The starting design is an antibody Fv that sits against a helical face of macrophage migration inhibitory factor (MIF) from Eubacterium.

Target sequence: MPYIQISLSKKLTDEEKRALAAGVAALVPMLPGKPGDRAIVQIDDGCSLYRGGEPAACAFMETRLYGKTPEPYLRAYTEKLFELFEEQLGYGGNQIYFNILELDHWGSKGSLR

Starting design: VH: QVQLQESGPGLVKPSETLSLTCTVSGFSVSTGAWHWVRQAPGKGLEWLGVIISPEITHYNTPFTSRLTISVDTSKNQFSLKLSSVTAADTAVYYCARERIFYFDHWGQGTLVTVSS VL: EIVLTQSPDFQSVTPKEKVTITCRASQSVYSLLHWYQQKPDQSPKLLIKHASKLASGIPSRFSGSGSGTDFTLTINSLEAEDAATYYCQQLLNGRVTFGQGTKLEIK

A model of the two together, with the target as the first chain:
């Protein structure tokens, strides 16, 4: 069950947030063994983001995954993320940053996996 | 400007392998998702499969044993091979590029007839 | 597998009428439902993406609406060139399905 956190300088309407969350959740099944119907997407819009000490119109995204994913799938997921953010937010590739965290310990359903 | 063009034989004998190539211009096949869709005469659209470059494939369930989709980055092409064809495989075959969950560009389509 | 069911299968229409075509998904596709137009002997052409967003170069008489399982394509003032077959499409979980198609003919 992935956790995705999105920080945006841009303010979004509720409709825009729902569309972005749906688009991100639809990308999750590109990752082997990751069903999209339980992915948690957090959207923090209107963030004060600074790059090199200056205000920046940008987006930062973290994808947190339990376990390892083969690199070709991570690259394909990454390409779709850039496309999604360009289409829905109008950001160019120089305004979109992200990382992918692969974690050994994950808690869900009342216990550690 | 992205353009896709299908090519290959228009006639294939039963039990043989149908082989088609899609030539892409205006965008590199080394990235992105590249689909094959077909349409039997007078029928609706049927999805065959996708290659997410360079090597990740998903095939529609009825075709998993007969279908291969591959990419040739040096020629900027992706290809379809469908083995053991029958008359039921007679259709117009389209290649298409996926953007966020929809197809923004389609080839013109090529009719393939399976007949002895 | 997500089944898309269109209604009607066929409609004979008069120019300048408002035309409505529906697509029902067997489970939620959120807003990720797309519409294509296919004229005889041509490849499909994207009309509407993400339920309601008009594709580049598509006339404003076309519109789309819906979310979840129920979606609608509307042509507000039909023109003769709109005679075609229309398909809805989804792509969730790496798998594509199309509706069976709706054919519009001009009376």

The structures and outcomes here are all computed, so each verdict comes from a prediction and none from an assay. Binder residues carry HC (heavy chain) or LC (light chain), and unprefixed residues belong to the target. Numbering is sequential along each chain and follows no antibody scheme.

CDR-H3 spans two stretches of the target: HC E98, R99, I100 and Y102 meet the charged run from K80 to E87, while HC F101 rests on A26 and L27. CDR-H1 reaches E79, and CDR-H2 lies against P72 and Y73. The light chain touches A22, A26 and P29, and engages E87 through LC K49 and LC H50. Each mutant is made from, and compared with, the best design so far, called the template.

The first mutant is HC R99G, in CDR-H3, where the arginine lies against E83 and forms a salt bridge with it. Binding is predicted to be far looser than the template's. The mutant has no reliable pose, so its contacts cannot be read. Glycine removes a positive charge beside an acidic surface and makes the loop more flexible, and either could matter.

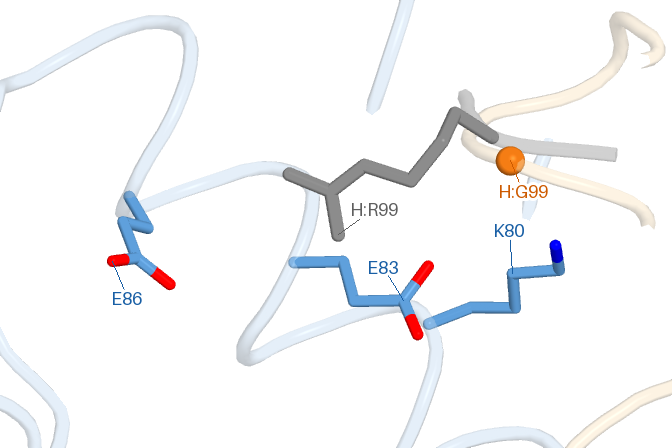
HC R99G beside target K80, E83 and E86, with the old side chain gray, the new one orange and target residues blue. Each close-up shows one of several predicted models, with close polar atoms joined by dashes; only those that persist from model to model count as bonds in the text.

HC Y102H replaces a CDR-H3 tyrosine that leans on E87 and hydrogen bonds to it. For predicted binding, the mutation is about neutral, and the template stays. The histidine holds no lasting contact, while HC R99 gains a salt bridge with E86, which may offset the loss.

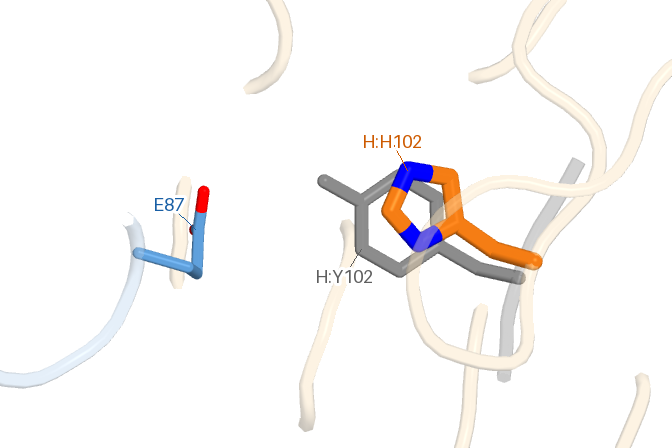
HC Y102H beside target E87.

HC I56W changes the CDR-H2 isoleucine that rests on P72 and Y73. The prediction flags a loss of affinity. Tryptophan touches M30, Y73 and A76 but leaves P72. Elsewhere, HC I52 and HC F101 gain contacts while HC I100 loses E87, suggesting that the bulky ring shifts the interface into a poorer fit.

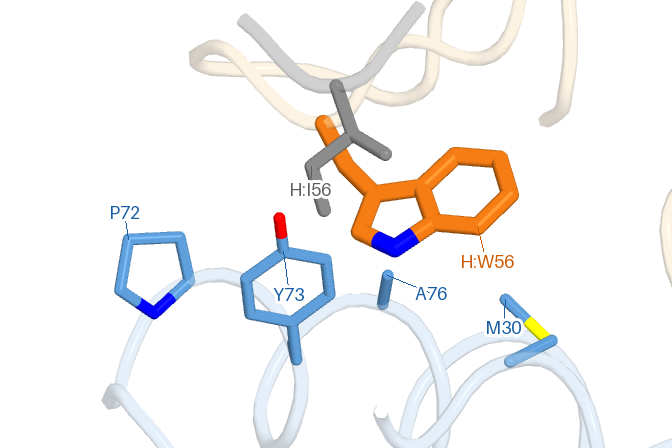
HC I56W among target M30, P72, Y73 and A76.

HC E98Y/LC L32W alters a CDR-H3 glutamate paired with K80 and a CDR-L1 leucine that only grazes A22 and A26. Swapping in both aromatics is expected to leave a weaker binder. No dependable pose emerges. Losing the charge pair and crowding the helix are both plausible causes, and this mutant cannot separate them.

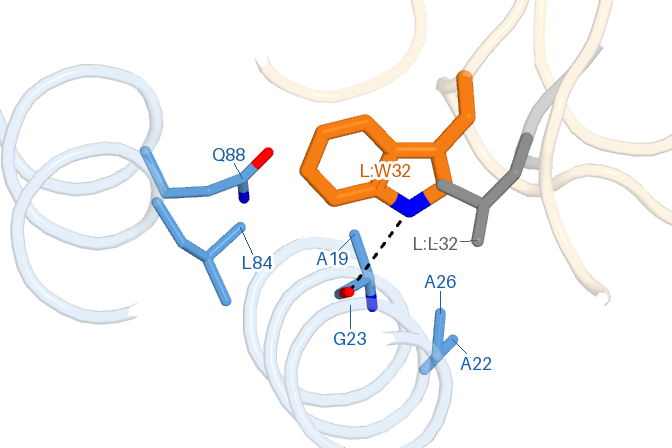
LC L32W near target A19, A22, G23, A26, L84 and Q88.

HC I56M returns to the isoleucine over P72 and Y73. As modeled, it appears to impair binding severely. The complex cannot be placed with confidence, so no contacts explain the size of the drop. Flexible methionine may lack the compact, beta-branched shape that suits this spot.

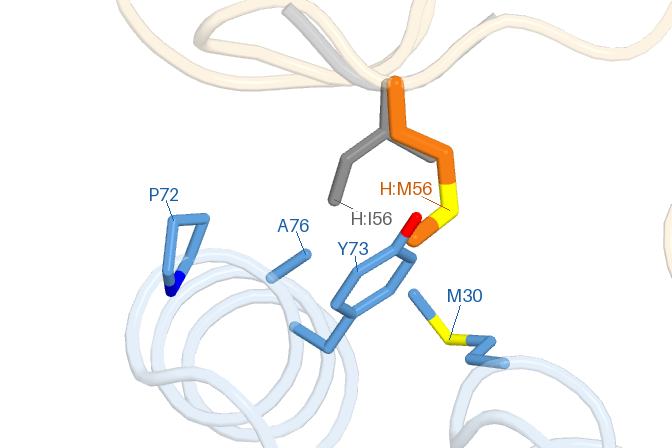
HC I56M laid onto the template's pose, with target M30, P72, Y73 and A76.

HC P54A/I100V changes a CDR-H2 proline with no stable target contact and a CDR-H3 isoleucine lying on E83, L84 and E87. With both made, predicted binding improves, and this mutant becomes the template. HC A54 still makes no steady contact, and HC V100 keeps E83 and L84. HC S53 gains a hydrogen bond to E79, and HC R99 a salt bridge with E86. Freeing the backbone and trimming a side chain may let the loops settle, though neither mutation can be credited alone.

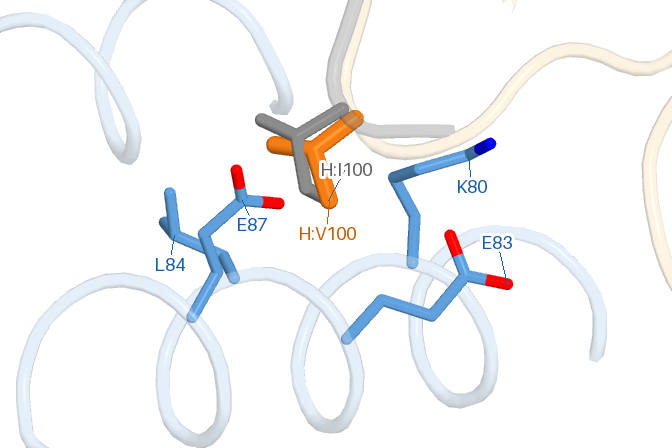
HC I100V with target K80, E83, L84 and E87.

HC I56V takes one carbon from the side chain touching P72 and Y73. The mutant is predicted to be practically indistinguishable from the template and is not kept. Valine holds both contacts and adds A76, while HC I52 reaches M30 and HC E55 pairs with R75. Retaining the beta branch probably preserves the fit in this background.

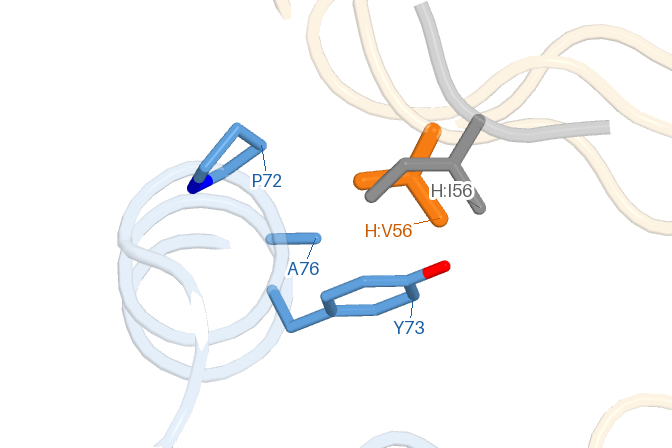
HC I56V against target P72, Y73 and A76.

LC G94N adds a side chain at a CDR-L3 position that has no consistent contact with the target. For computed binding, the mutation is beneficial, and it joins the template. The asparagine hydrogen bonds to the backbone of P29, while LC N93 stops resting on that residue. A directional bond apparently anchors this edge better than the packing it replaces.

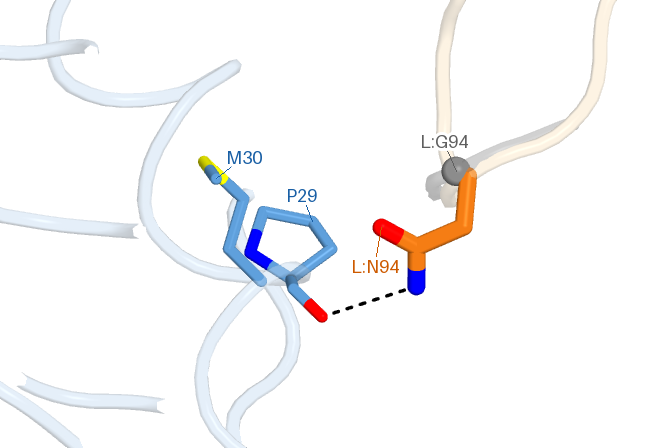
LC G94N beside target P29 and M30.

HC S53R replaces the CDR-H2 serine that hydrogen bonds to E79. The prediction flags a gain in affinity, and the mutation is carried forward. Arginine forms a salt bridge with E79 and lies along R75, A76 and E79. HC R99 also settles against E83, although HC T31 loses its packing on E79. The likely advantage is that one long side chain supplies both surface coverage and a complementary charge.

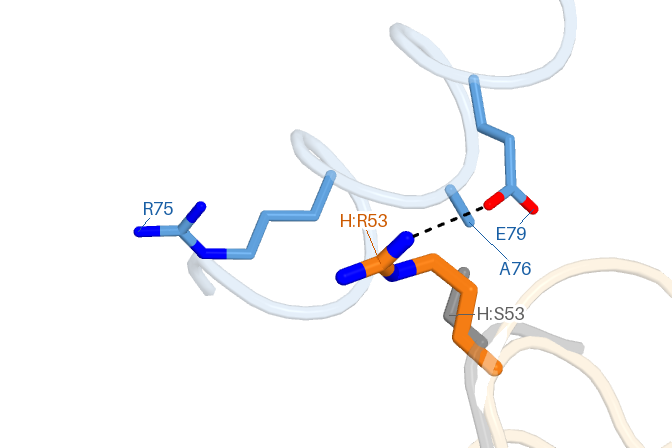
HC S53R with target R75, A76 and E79.

HC T31S removes a methyl group from a CDR-H1 threonine that now only brushes E79. Swapping in serine is expected to leave an about equally good binder, so the template is unchanged. The serine hydrogen bonds to E79, but that may add little at a glutamate already held by HC R53 and the backbone of HC G32.

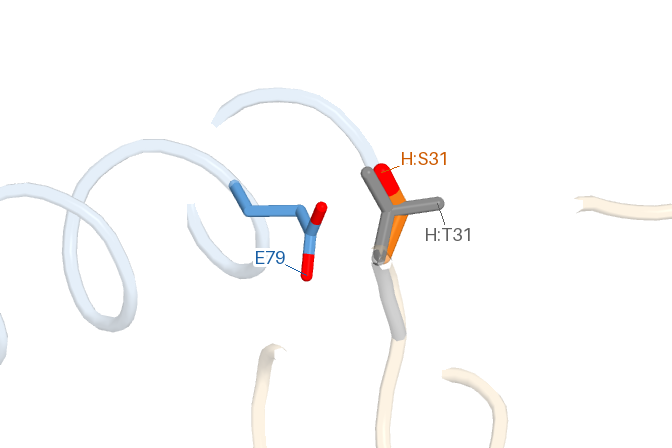
HC T31S beside target E79.

LC L32Y puts a ring in place of the leucine that skims A22 and A26. In the model, it appears to impair binding. Tyrosine presses on A22 and G23 and hydrogen bonds to Q88 and the backbones of A19 and G23. LC N93 regains P29, but LC H50 loses its hydrogen bond to E87. Accommodating the ring may cost more around E87 than the new contacts repay.

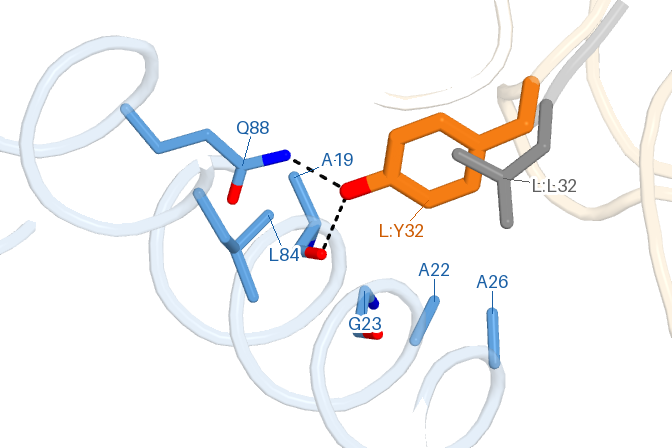
LC L32Y among target A19, A22, G23, A26, L84 and Q88.

HC I56V is now made on the current template, where the isoleucine still covers P72 and Y73. With valine in place, predicted binding is compromised. Both contacts survive, HC I52 reaches A76, and HC E55 again pairs with R75. However, HC R53 leaves A76 and sits near the like charge of R75, and HC R99 loses its packing on E83. The mutation was neutral before the template acquired HC R53, so isoleucine may help position that arginine.

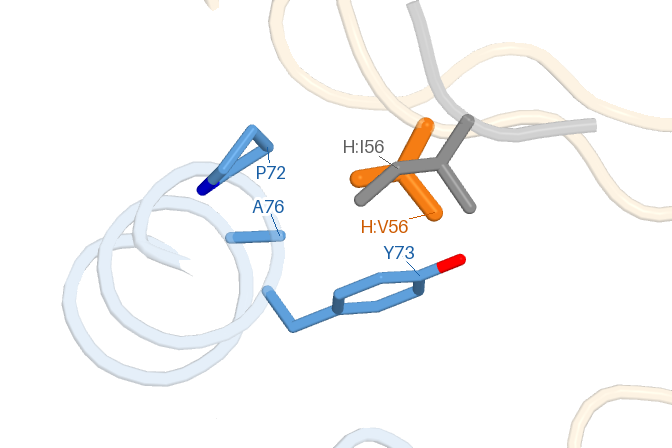
HC I56V with target P72, Y73 and A76.

HC Y102H/LC L32T changes the tyrosine that rests on and bonds to E87, along with the leucine at the fringe of A22 and A26. The pair is flagged for a predicted loss of affinity. Histidine keeps only the hydrogen bond, and threonine meets A26. LC Y30 and HC V100 gain contacts, but LC N94 loses its bond to P29, perhaps because the light chain shifts. HC Y102H alone was neutral on an earlier template, which is not enough to assign the blame here.

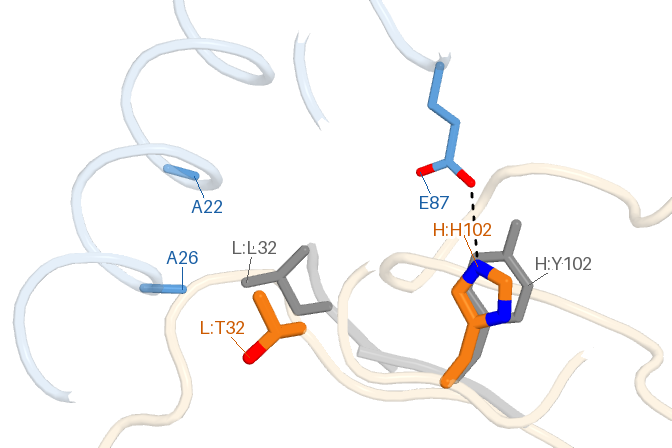
HC Y102H/LC L32T with target A22, A26 and E87.

HC E55D/V100H alters a CDR-H2 glutamate touching P72 and the valine that, in this template, lies on E83, L84 and E87. Swapping in the pair is expected to leave a much weaker binder. Aspartate scarcely reaches P72. Histidine touches E83 and E87 and bonds to the E83 backbone, but gives up L84. E87 also loses the packing of HC Y102 and its bond from LC H50. A polar ring probably suits L84 poorly, although the shortened acid may contribute too.

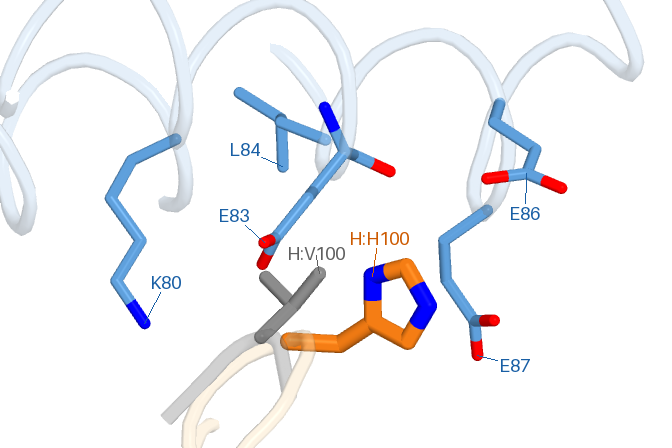
HC V100H among target K80, E83, L84, E86 and E87.

LC Y30W enlarges the CDR-L1 aromatic that sits on A22. As modeled, it appears to leave binding essentially unaffected, and it is not kept. Tryptophan spreads over A22, A25 and A26, so extra coverage of these alanines seems to be worth little.

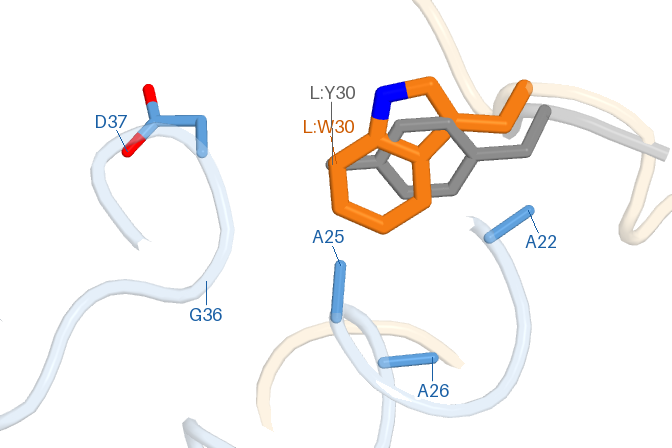
LC Y30W near target A22, A25, A26, G36 and D37.

HC R53Y replaces the arginine that runs along R75 and A76 and pairs with E79. If it were made, binding would be expected to suffer. Tyrosine still lies against R75 and E79, but the salt bridge and the A76 contact are gone. With serine also poorer than arginine, this suggests that the position needs charge as well as reach.

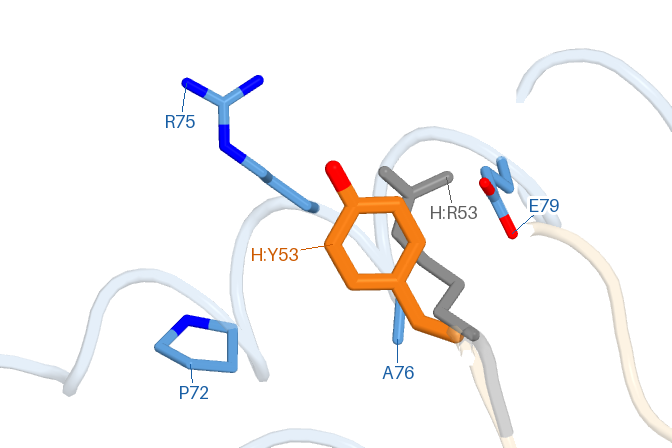
HC R53Y with target P72, R75, A76 and E79.

LC Y30N puts a small amide in place of the ring on A22. Predicted binding is hard to tell from that of the template, which stays. Asparagine keeps the A22 contact. Since tyrosine, tryptophan and asparagine fare alike, this position probably depends little on side-chain size.

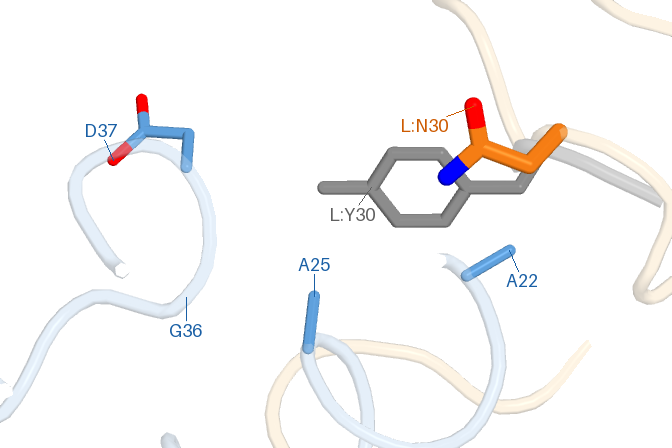
LC Y30N near target A22, A25, G36 and D37.

LC S31E introduces an acid at a CDR-L1 serine that has no regular partner on the target. For modeled binding, the mutation is inconsequential, and it is not carried forward. The glutamate forms a salt bridge with R18. At the rim of an interface, such a pair may barely repay the interactions with water that both charges give up.

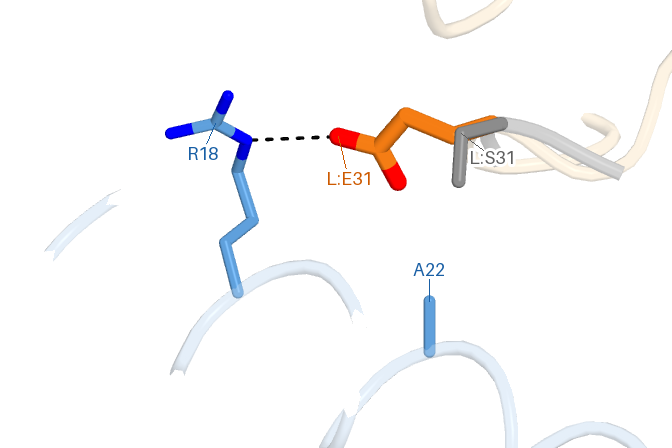
LC S31E beside target R18 and A22.

The best design overall carries HC S53R/P54A/I100V and LC G94N. It is predicted to bind far better than the starting design, and its interface is modeled with confidence.

Final design: VH: QVQLQESGPGLVKPSETLSLTCTVSGFSVSTGAWHWVRQAPGKGLEWLGVIIRAEITHYNTPFTSRLTISVDTSKNQFSLKLSSVTAADTAVYYCARERVFYFDHWGQGTLVTVSS VL: EIVLTQSPDFQSVTPKEKVTITCRASQSVYSLLHWYQQKPDQSPKLLIKHASKLASGIPSRFSGSGSGTDFTLTINSLEAEDAATYYCQQLLNNRVTFGQGTKLEIK

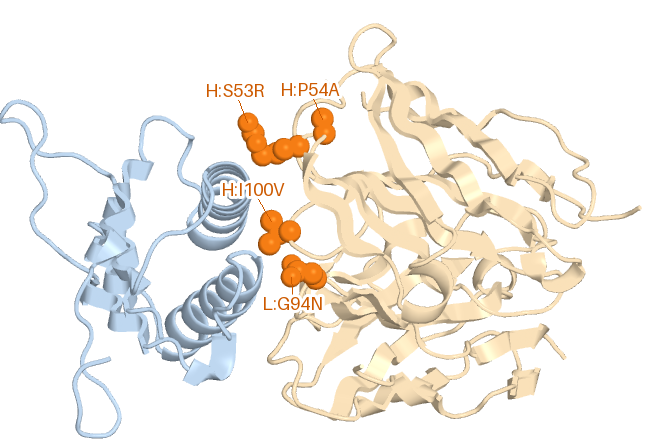
The whole final complex, with the target pale blue, the binder pale orange and the side chains that differ from the start as orange spheres.

The predictions favor a binder that answers the charges along the target's E79 to E87 stretch. That means arginine at HC 53 for E79, and arginine at HC 99 to lie on E83 and pair with E86 and E87. The best design also retains HC E98 opposite K80, and HC Y102, LC K49 and LC H50 around E87. Between the charges, the predictions favor compact, branched hydrophobic residues: isoleucine at HC 56 over P72 and Y73, and valine at HC 100 over L84, a choice tested only together with alanine at HC 54. On the other stretch, HC F101 covers A26 and L27, and asparagine at LC 94 supplies a hydrogen bond to the P29 backbone.

The predictions disfavor removing either arginine, putting a bulky or flexible residue at HC 56, and placing a large ring at LC 32. Even valine at HC 56 is costly in the final background, and a polar ring at HC 100 is suspect. HC 31, LC 30 and LC 31 tolerate the changes tried but gain nothing from them. New contacts seem most useful when they leave the existing ones at E79 and E87 well anchored.